Student: A loop tryptophan sits in this site on PdaA, a probable polysaccharide deacetylase from Bacillota. How does the nanobody meet that surface?

The target: MKKVILVIFCTAILMSGCSSNTADTVSNDVQQVNVSYDQMNNEGIGWGFVRKKGAPPEIPNSQKEVLRKYDCYYIDENAPKTLYLTFDEGYENGYTSKILDVLEQTSTPAAFFVTGPYLENQQELVQRMIDGGHIVGNHTVNHPNLPKQSVETEQKELSDLNKMCEEMYGVSMKYMRPPEGEYSERVLAVAKDMGYRTILWSFAYKDWDINMQQGADYAFNQVTPYLHDGAVLLLHAVSSDNANALEDIINYAKNEGYTFKSLDELQ

The starting nanobody: EVQLVESGGGLVQPGGSLTLSCAASGFTGIIDAMAWYRQAPGKKRELVAYIYADLEPDYMKSVKGRFTISRDNAKNSVYLQMNSLRAEDTAVYYCAAYLYGDRIAYWGQGTLVTVSS

The predicted pose of the binder on its target:
Amino acid sequence: MKKVILVIFCTAILMSGCSSNTADTVSNDVQQVNVSYDQMNNEGIGWGFVRKKGAPPEIPNSQKEVLRKYDCYYIDENAPKTLYLTFDEGYENGYTSKILDVLEQTSTPAAFFVTGPYLENQQELVQRMIDGGHIVGNHTVNHPNLPKQSVETEQKELSDLNKMCEEMYGVSMKYMRPPEGEYSERVLAVAKDMGYRTILWSFAYKDWDINMQQGADYAFNQVTPYLHDGAVLLLHAVSSDNANALEDIINYAKNEGYTFKSLDELQ
Amino acid sequence: EVQLVESGGGLVQPGGSLTLSCAASGFTGIIDAMAWYRQAPGKKRELVAYIYADLEPDYMKSVKGRFTISRDNAKNSVYLQMNSLRAEDTAVYYCAAYLYGDRIAYWGQGTLVTVSS
Repeated sequence: MKKVILVIFCTAILMSGCSSNTADTVSNDVQQVNVSYDQMNNEGIGWGFVRKKGAPPEIPNSQKEVLRKYDCYYIDENAPKTLYLTFDEGYENGYTSKILDVLEQTSTPAAFFVTGPYLENQQELVQRMIDGGHIVGNHTVNHPNLPKQSVETEQKELSDLNKMCEEMYGVSMKYMRPPEGEYSERVLAVAKDMGYRTILWSFAYKDWDINMQQGADYAFNQVTPYLHDGAVLLLHAVSSDNANALEDIINYAKNEGYTFKSLDELQ
Repeated sequence: EVQLVESGGGLVQPGGSLTLSCAASGFTGIIDAMAWYRQAPGKKRELVAYIYADLEPDYMKSVKGRFTISRDNAKNSVYLQMNSLRAEDTAVYYCAAYLYGDRIAYWGQGTLVTVSS
């Protein structure tokens, strides 16, 4: 049987667009930084965990120390009864408008981690995210597996998307999420040095397969038992289940005493 | 490279039982969810059962009560215990693995289950 593959866009941009005419004066610092990165651990780590009902997942302290060192967050450890709602946006499946309607109706801030094609092709929706006070986060231009790329490619993937966002919408990106949730110590170090806070998550479920949506009750029952203090929730906006359940999920969480906050408040 | 290898398929009589196994290799970290799908001749591939890393299962309606999915996180292995088999359960059974940040499912090559009446 044929595998189910979401298309990963691969636009090879080999030409340097940035710094090409000023490289000689800055090059010693850039070369020394690149040599430092070349000696960093670049073993790829796929972010994952065993979910716990009503509690944060248990993450080894050594792994937490690496994340903290590089301004990478999967939870807000100091935020009782607080939730951070986030969405990954690779393509539009017709549900983001409804999600934004629900967020407006419930006064709920969220973050949307978008790719280059999404920024280019969905300008009205991206403008709605911004106008609604939501965060537009950097999910790279082409969604590559970052540990498998050079430092220069990672830098370009992040800087090019931010530049697109600035030029098209007048806002700068402050948050990144690595494609596939896969990182290395080097990947995190590069992102931090570029000024990003890297955002993982403390809850997710299989919601992105548009052929396996089971109804709003399914999404509700997958999400609500796993709410916990300071959670960063990863949902995919391509999911009809999520779109149809989101208002009920938000209302349930509020009735349980939770407050939804912007990633700008994440400590 | 990530690989999933199924085993345990075969010929079984209606009402019989079979256990499918799938081992994953080449993963770094914890696989967020593992699943069994099946495809009967001329039909679409369909979800049979799904299990998260916290061992919470989910089942397609037609197999609930007859099939049991389980996983061993230390071995990155998933199992499907199939009881009370029917002719309609005849299919190639595929193992799948999901990472929540991925938009790509990883698939095995499949194992044939034939329920002959």

Tutor: Every structure and binding outcome here is predicted, not measured. Numbering runs sequentially along each chain, without an antibody scheme. Your tryptophan is the target's Trp208, which CDR3 approaches along with Glu180 and Lys206. CDR2 lies against the target's Val50, Arg51 and a helix bearing Tyr218 and Tyr226, while CDR1 touches its Phe49.

Student: If E56I were adopted, would it be worth keeping?

Tutor: Not especially; predicted binding barely changes. The binder's Glu56, in CDR2, forms a salt bridge with the target's Lys53, whereas isoleucine only grazes Arg51 and Tyr226. That bridge seems to contribute little. The starting design remains the incumbent.

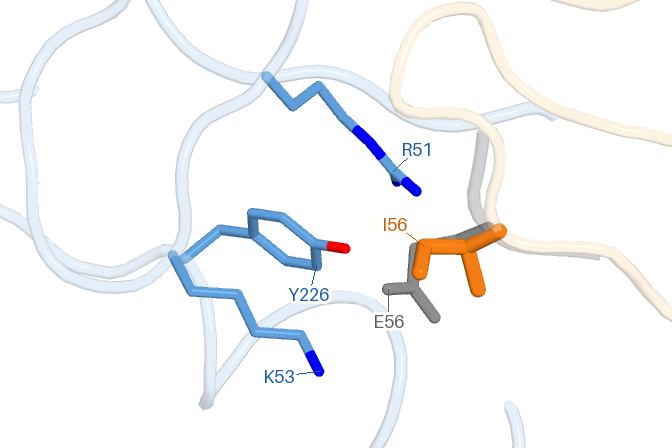
E56I beside target Arg51, Lys53 and Tyr226, with the old side chain gray, the new one orange and target residues blue. In every panel, a dashed line is a polar contact in that particular model; only those that persist from model to model count as bonds in the text.

Student: What does D54Q/R103V do to binding strength?

Tutor: Predicted strength decreases, so both mutations are dropped. Asp54 in CDR2 has a salt bridge to target Arg51 and a hydrogen bond to Tyr226, while Arg103 in CDR3 only skims the target. Losing the aspartate's charge is a plausible cause, but the variant cannot be placed reliably and neither mutation is tested alone.

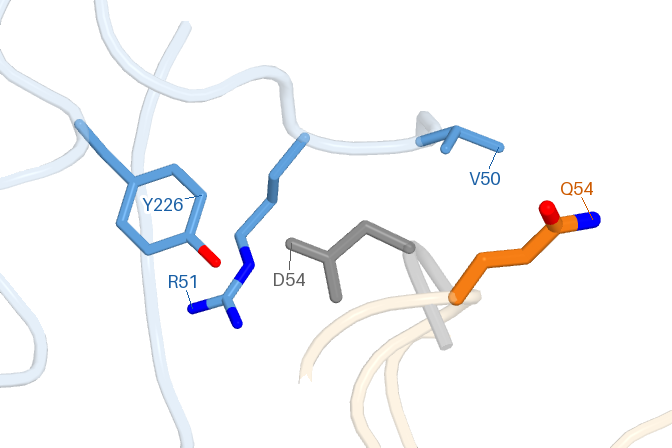
D54Q near target Val50, Arg51 and Tyr226, with the variant laid onto the earlier design's pose.

Student: Should L99Q/Y100T be avoided?

Tutor: No, it boosts predicted binding and becomes the incumbent. In CDR3, position 99 shifts from brushing target Trp208 to brushing Gly46, Trp47 and Gly48. Tyr100 rests against target Ala204 and Tyr205, whereas Thr100 hydrogen-bonds through its backbone to Trp208. The binder's Asp58 also gains contact with target Tyr218. Perhaps a less bulky, more polar loop settles better, though the credit belongs to the pair.

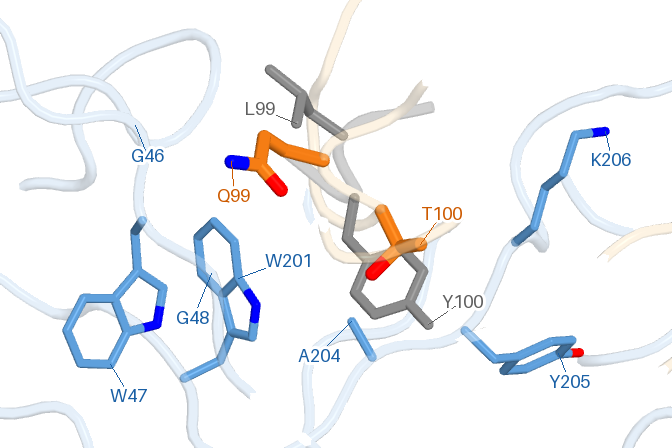
L99Q/Y100T with target Gly46, Trp47, Gly48, Ala204 and Tyr205.

Student: Would swapping the incumbent for the Y52E variant improve our hit?

Tutor: No, it is a large predicted setback. Tyr52 in CDR2 lies against target Arg51 and Tyr205 and hydrogen-bonds to the backbone of Lys206. With glutamate, no dependable binding arrangement emerges. A negative charge near arginine sounds attractive, but apparently cannot replace the ring's broad surface and its hydroxyl donor.

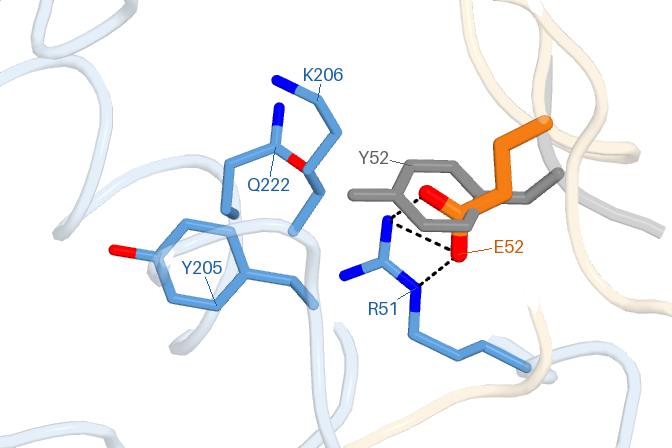
Y52E among target Arg51, Tyr205, Lys206 and Gln222.

Student: How would you describe the impact of I104L?

Tutor: Negligible, by prediction. Leucine at this CDR3 position leans on target Glu180, which isoleucine hardly reaches, and the binder's Thr28 and Ile30 pick up contacts with target Gly44 and Gly48. These additions bring no evident benefit, so Ile104 stays.

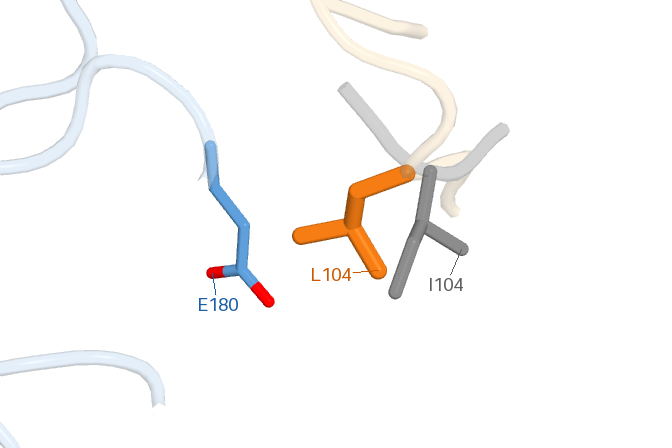
I104L next to target Glu180.

Student: Is binding preserved, improved or reduced following D58E?

Tutor: Sharply reduced, in the model. Asp58 in CDR2 nestles against target Tyr218 and hydrogen-bonds to it, while the glutamate variant has no trustworthy placement. The charge is unchanged, so the extra methylene probably spoils a close geometric fit. Asp58 is retained.

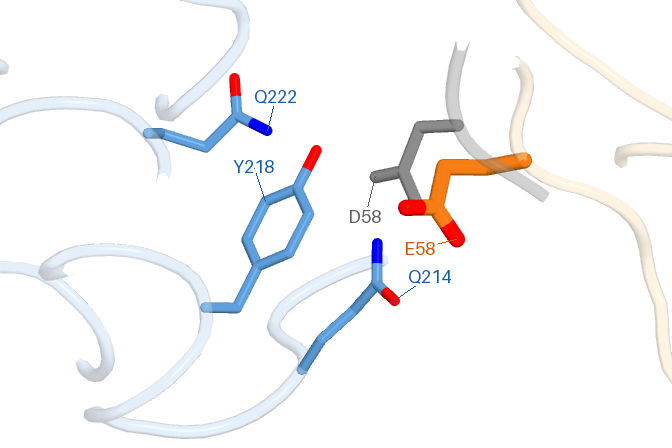
D58E facing target Gln214, Tyr218 and Gln222.

Student: Would R103K be worth keeping?

Tutor: Not especially; computed binding hardly moves. In the incumbent, Arg103 of CDR3 now forms a salt bridge with target Glu180, whereas lysine lies against Trp208. One contact may offset the other, and arginine stays.

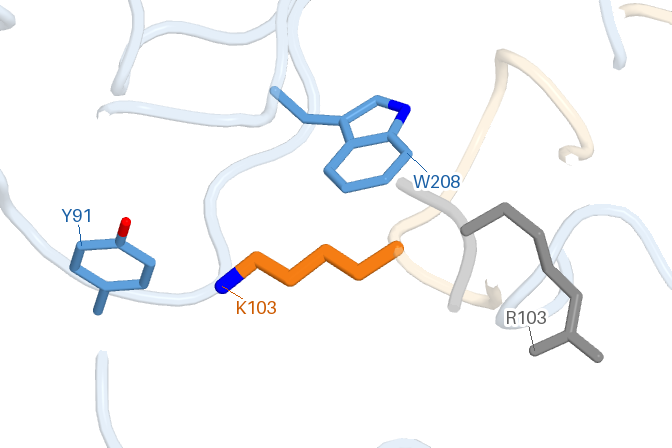
R103K near target Tyr91 and Trp208, with the old binder laid onto the new pose.

Student: What is the impact of E56S on binding strength?

Tutor: Predicted strength is essentially unaffected, and the incumbent stands. Serine gives up the bridge to target Lys53 and only brushes Arg51 and Tyr226. With both a hydrophobic and a small polar replacement tolerated, this CDR2 position looks permissive.

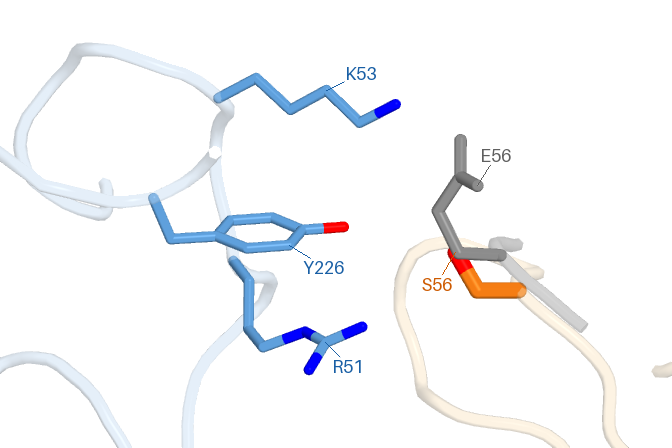
E56S beside target Arg51, Lys53 and Tyr226.

Student: Should A53M be avoided?

Tutor: Yes, predicted binding drops steeply. Ala53 in CDR2 sets its methyl group against target Val50, and the methionine variant finds no convincing fit. Both side chains are hydrophobic, so lack of room for the longer one is the likely problem.

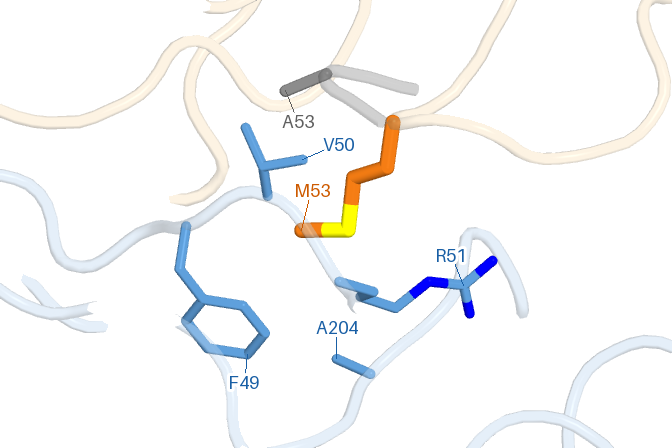
A53M among target Phe49, Val50, Arg51 and Ala204.

Student: Would replacing the incumbent with the Y98E variant improve our hit?

Tutor: Yes, it is a large predicted improvement and is carried forward. Tyr98 in CDR3 rests against target Lys206 and Trp208, whereas glutamate forms a salt bridge with that lysine. The binder's Ile30 also gains contact with target Gly48. An acid seems to suit this positively charged spot better than a bulky ring.

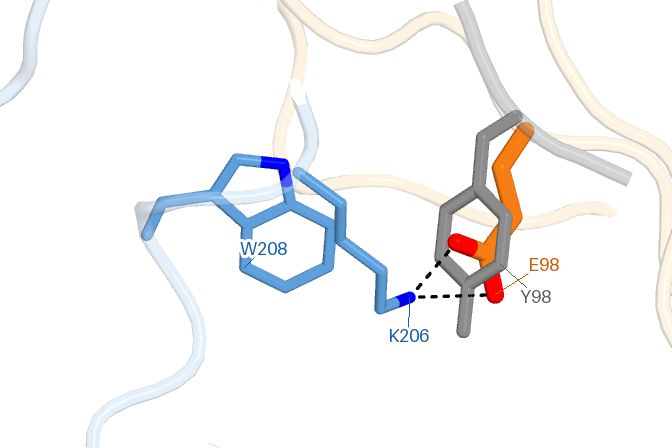
Y98E with target Lys206 and Trp208.

Student: How would you describe the effect of D32F?

Tutor: Positive, most likely, as the prediction has it. Asp32 in CDR1 hydrogen-bonds to the backbone of target Phe49. Phenylalanine instead presses against Phe49, Arg51 and Ala204, plausibly burying more nonpolar surface.

The binder adjusts elsewhere too. Gln99 and Thr100 meet target Gly46, Thr100 leaves target Tyr205, and framework Tyr37 loses a hydrogen bond to target Lys206. Glu98 trades its salt bridge for a hydrogen bond to target Trp208, so its value may extend beyond charge pairing. This variant becomes the incumbent.

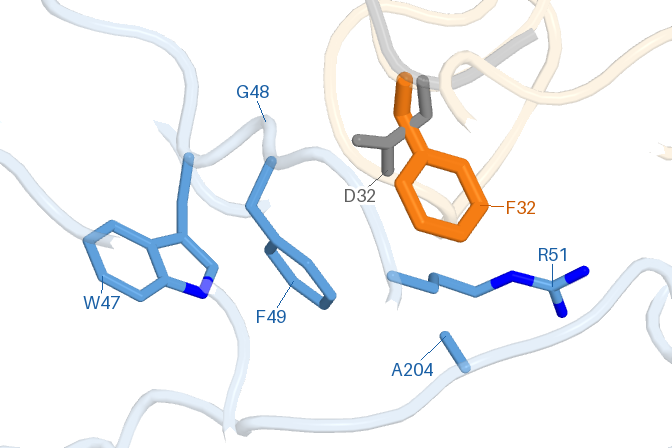
D32F among target Trp47, Gly48, Phe49, Arg51 and Ala204.

Student: Does D102G preserve, improve or reduce binding?

Tutor: It is predicted to preserve it. Asp102 in CDR3 touches target Glu180 and hydrogen-bonds to His236, but also sits near the target's negatively charged Asp88. Glycine sheds both attraction and repulsion, and its backbone bonds to target Trp208. Those effects may cancel, and Asp102 stays.

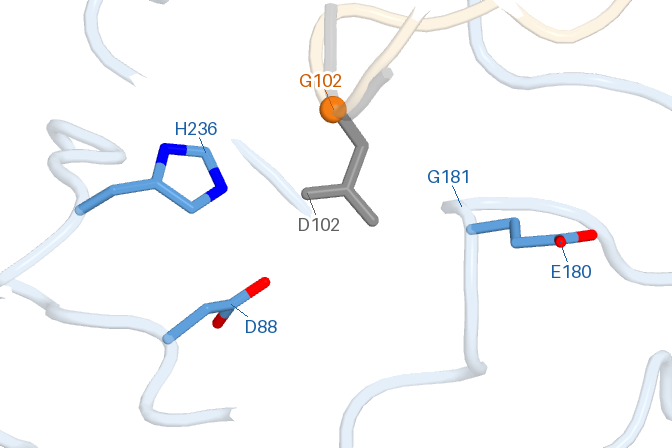
D102G near target Asp88, Glu180, Gly181 and His236.

Student: If T28R/Y52E were adopted, would it be worth keeping?

Tutor: No, predicted binding declines. In CDR1, Arg28 turns threonine's glancing contact with target Glu43 into a salt bridge. Glu52 pairs with target Arg51, but the tyrosine's contacts disappear, and the binder's Asp54 loses hold of target Arg51 and Tyr226. The two acids may compete for one arginine. Even with binder Asp58 now touching target Lys206, the gains apparently fall short. The earlier Y52E round points to that mutation, though T28R is never isolated.

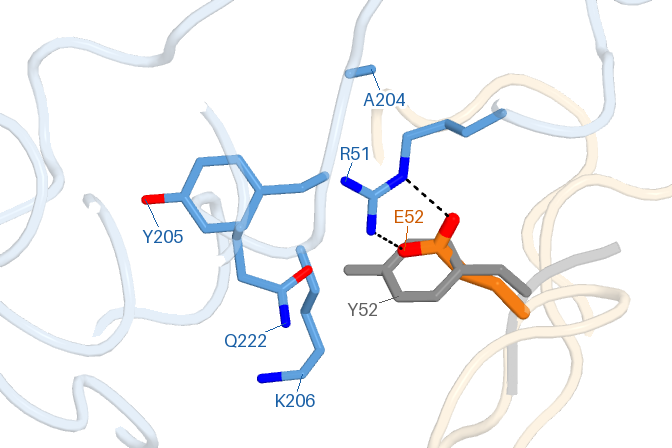
Y52E with target Arg51, Ala204, Tyr205, Lys206 and Gln222.

Student: How does I30V affect binding strength?

Tutor: Modelled strength is about the same, so Ile30 stays. The shorter CDR1 side chain keeps contact with target Gly48 and Phe49 but no longer reaches Val50, suggesting that this last contact is dispensable.

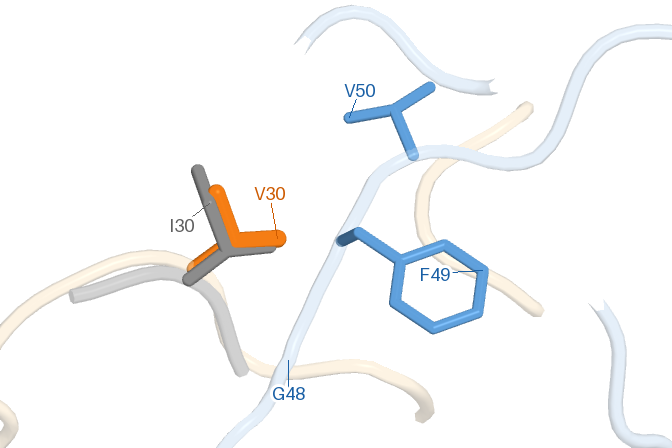
I30V against target Gly48, Phe49 and Val50.

Student: Should D102S be avoided?

Tutor: Not necessarily; it is predicted to be neutral. Serine removes the charge near target Asp88 and exchanges the bond to His236 for one to the backbone of Glu180. Binder Tyr37 regains its bond to target Lys206, while binder Asp58 loses one to target Gln214. As with glycine, the trade looks even, and the incumbent holds.

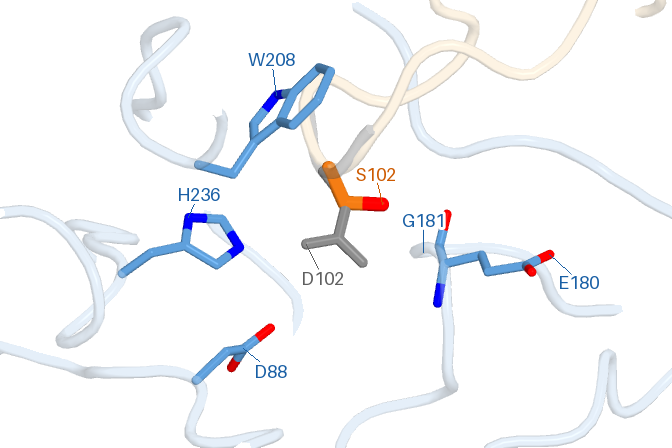
D102S near target Asp88, Glu180, Gly181, Trp208 and His236.

Student: Would swapping the incumbent for the Y59I variant improve our hit?

Tutor: No, the prediction is a lateral change. Neither side chain at this CDR2 position makes sustained contact with the target, which probably explains the indifference. Tyr59 stays.

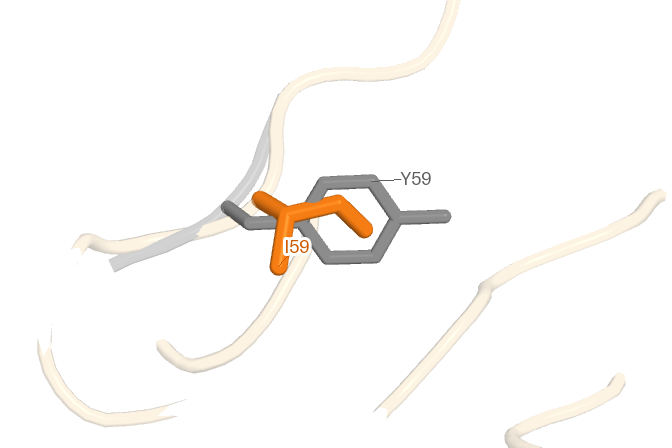
Y59I, with no target residue close enough to be drawn.

Student: Which design comes out best overall?

Tutor: The one carrying D32F/Y98E/L99Q/Y100T. It is predicted to bind far better than the start, and its interface is modelled with confidence.

Its sequence: EVQLVESGGGLVQPGGSLTLSCAASGFTGIIFAMAWYRQAPGKKRELVAYIYADLEPDYMKSVKGRFTISRDNAKNSVYLQMNSLRAEDTAVYYCAAEQTGDRIAYWGQGTLVTVSS

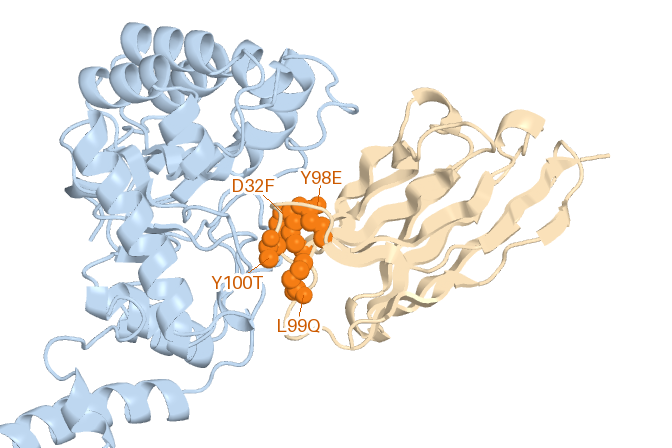
The whole final complex, with the target pale blue, the binder pale orange and side chains that differ from the start as orange spheres.

Student: So what does this target want from a binder?

Tutor: The predictions favor a closely fitted CDR2. That means an aromatic Tyr52 against target Arg51 and Tyr205, a small Ala53 against target Val50, and a short acid, Asp58, at target Tyr218. Asp54 probably belongs with them, pairing with target Arg51, although the evidence comes from double mutations.

Around that core, they favor a hydrophobic ring at binder position 32, beside target Phe49, and glutamate at 98, near target Lys206 and Trp208. Gln99 and Thr100 are favored as a pair, lying along the target's Gly46 loop. Binder positions 30, 56, 59, 102, 103 and 104 tolerate the single substitutions tried.

The predictions argue against glutamate at 52, bulk at 53 and a longer acid at 58. They also favor preserving this fit over adding salt bridges that disturb it.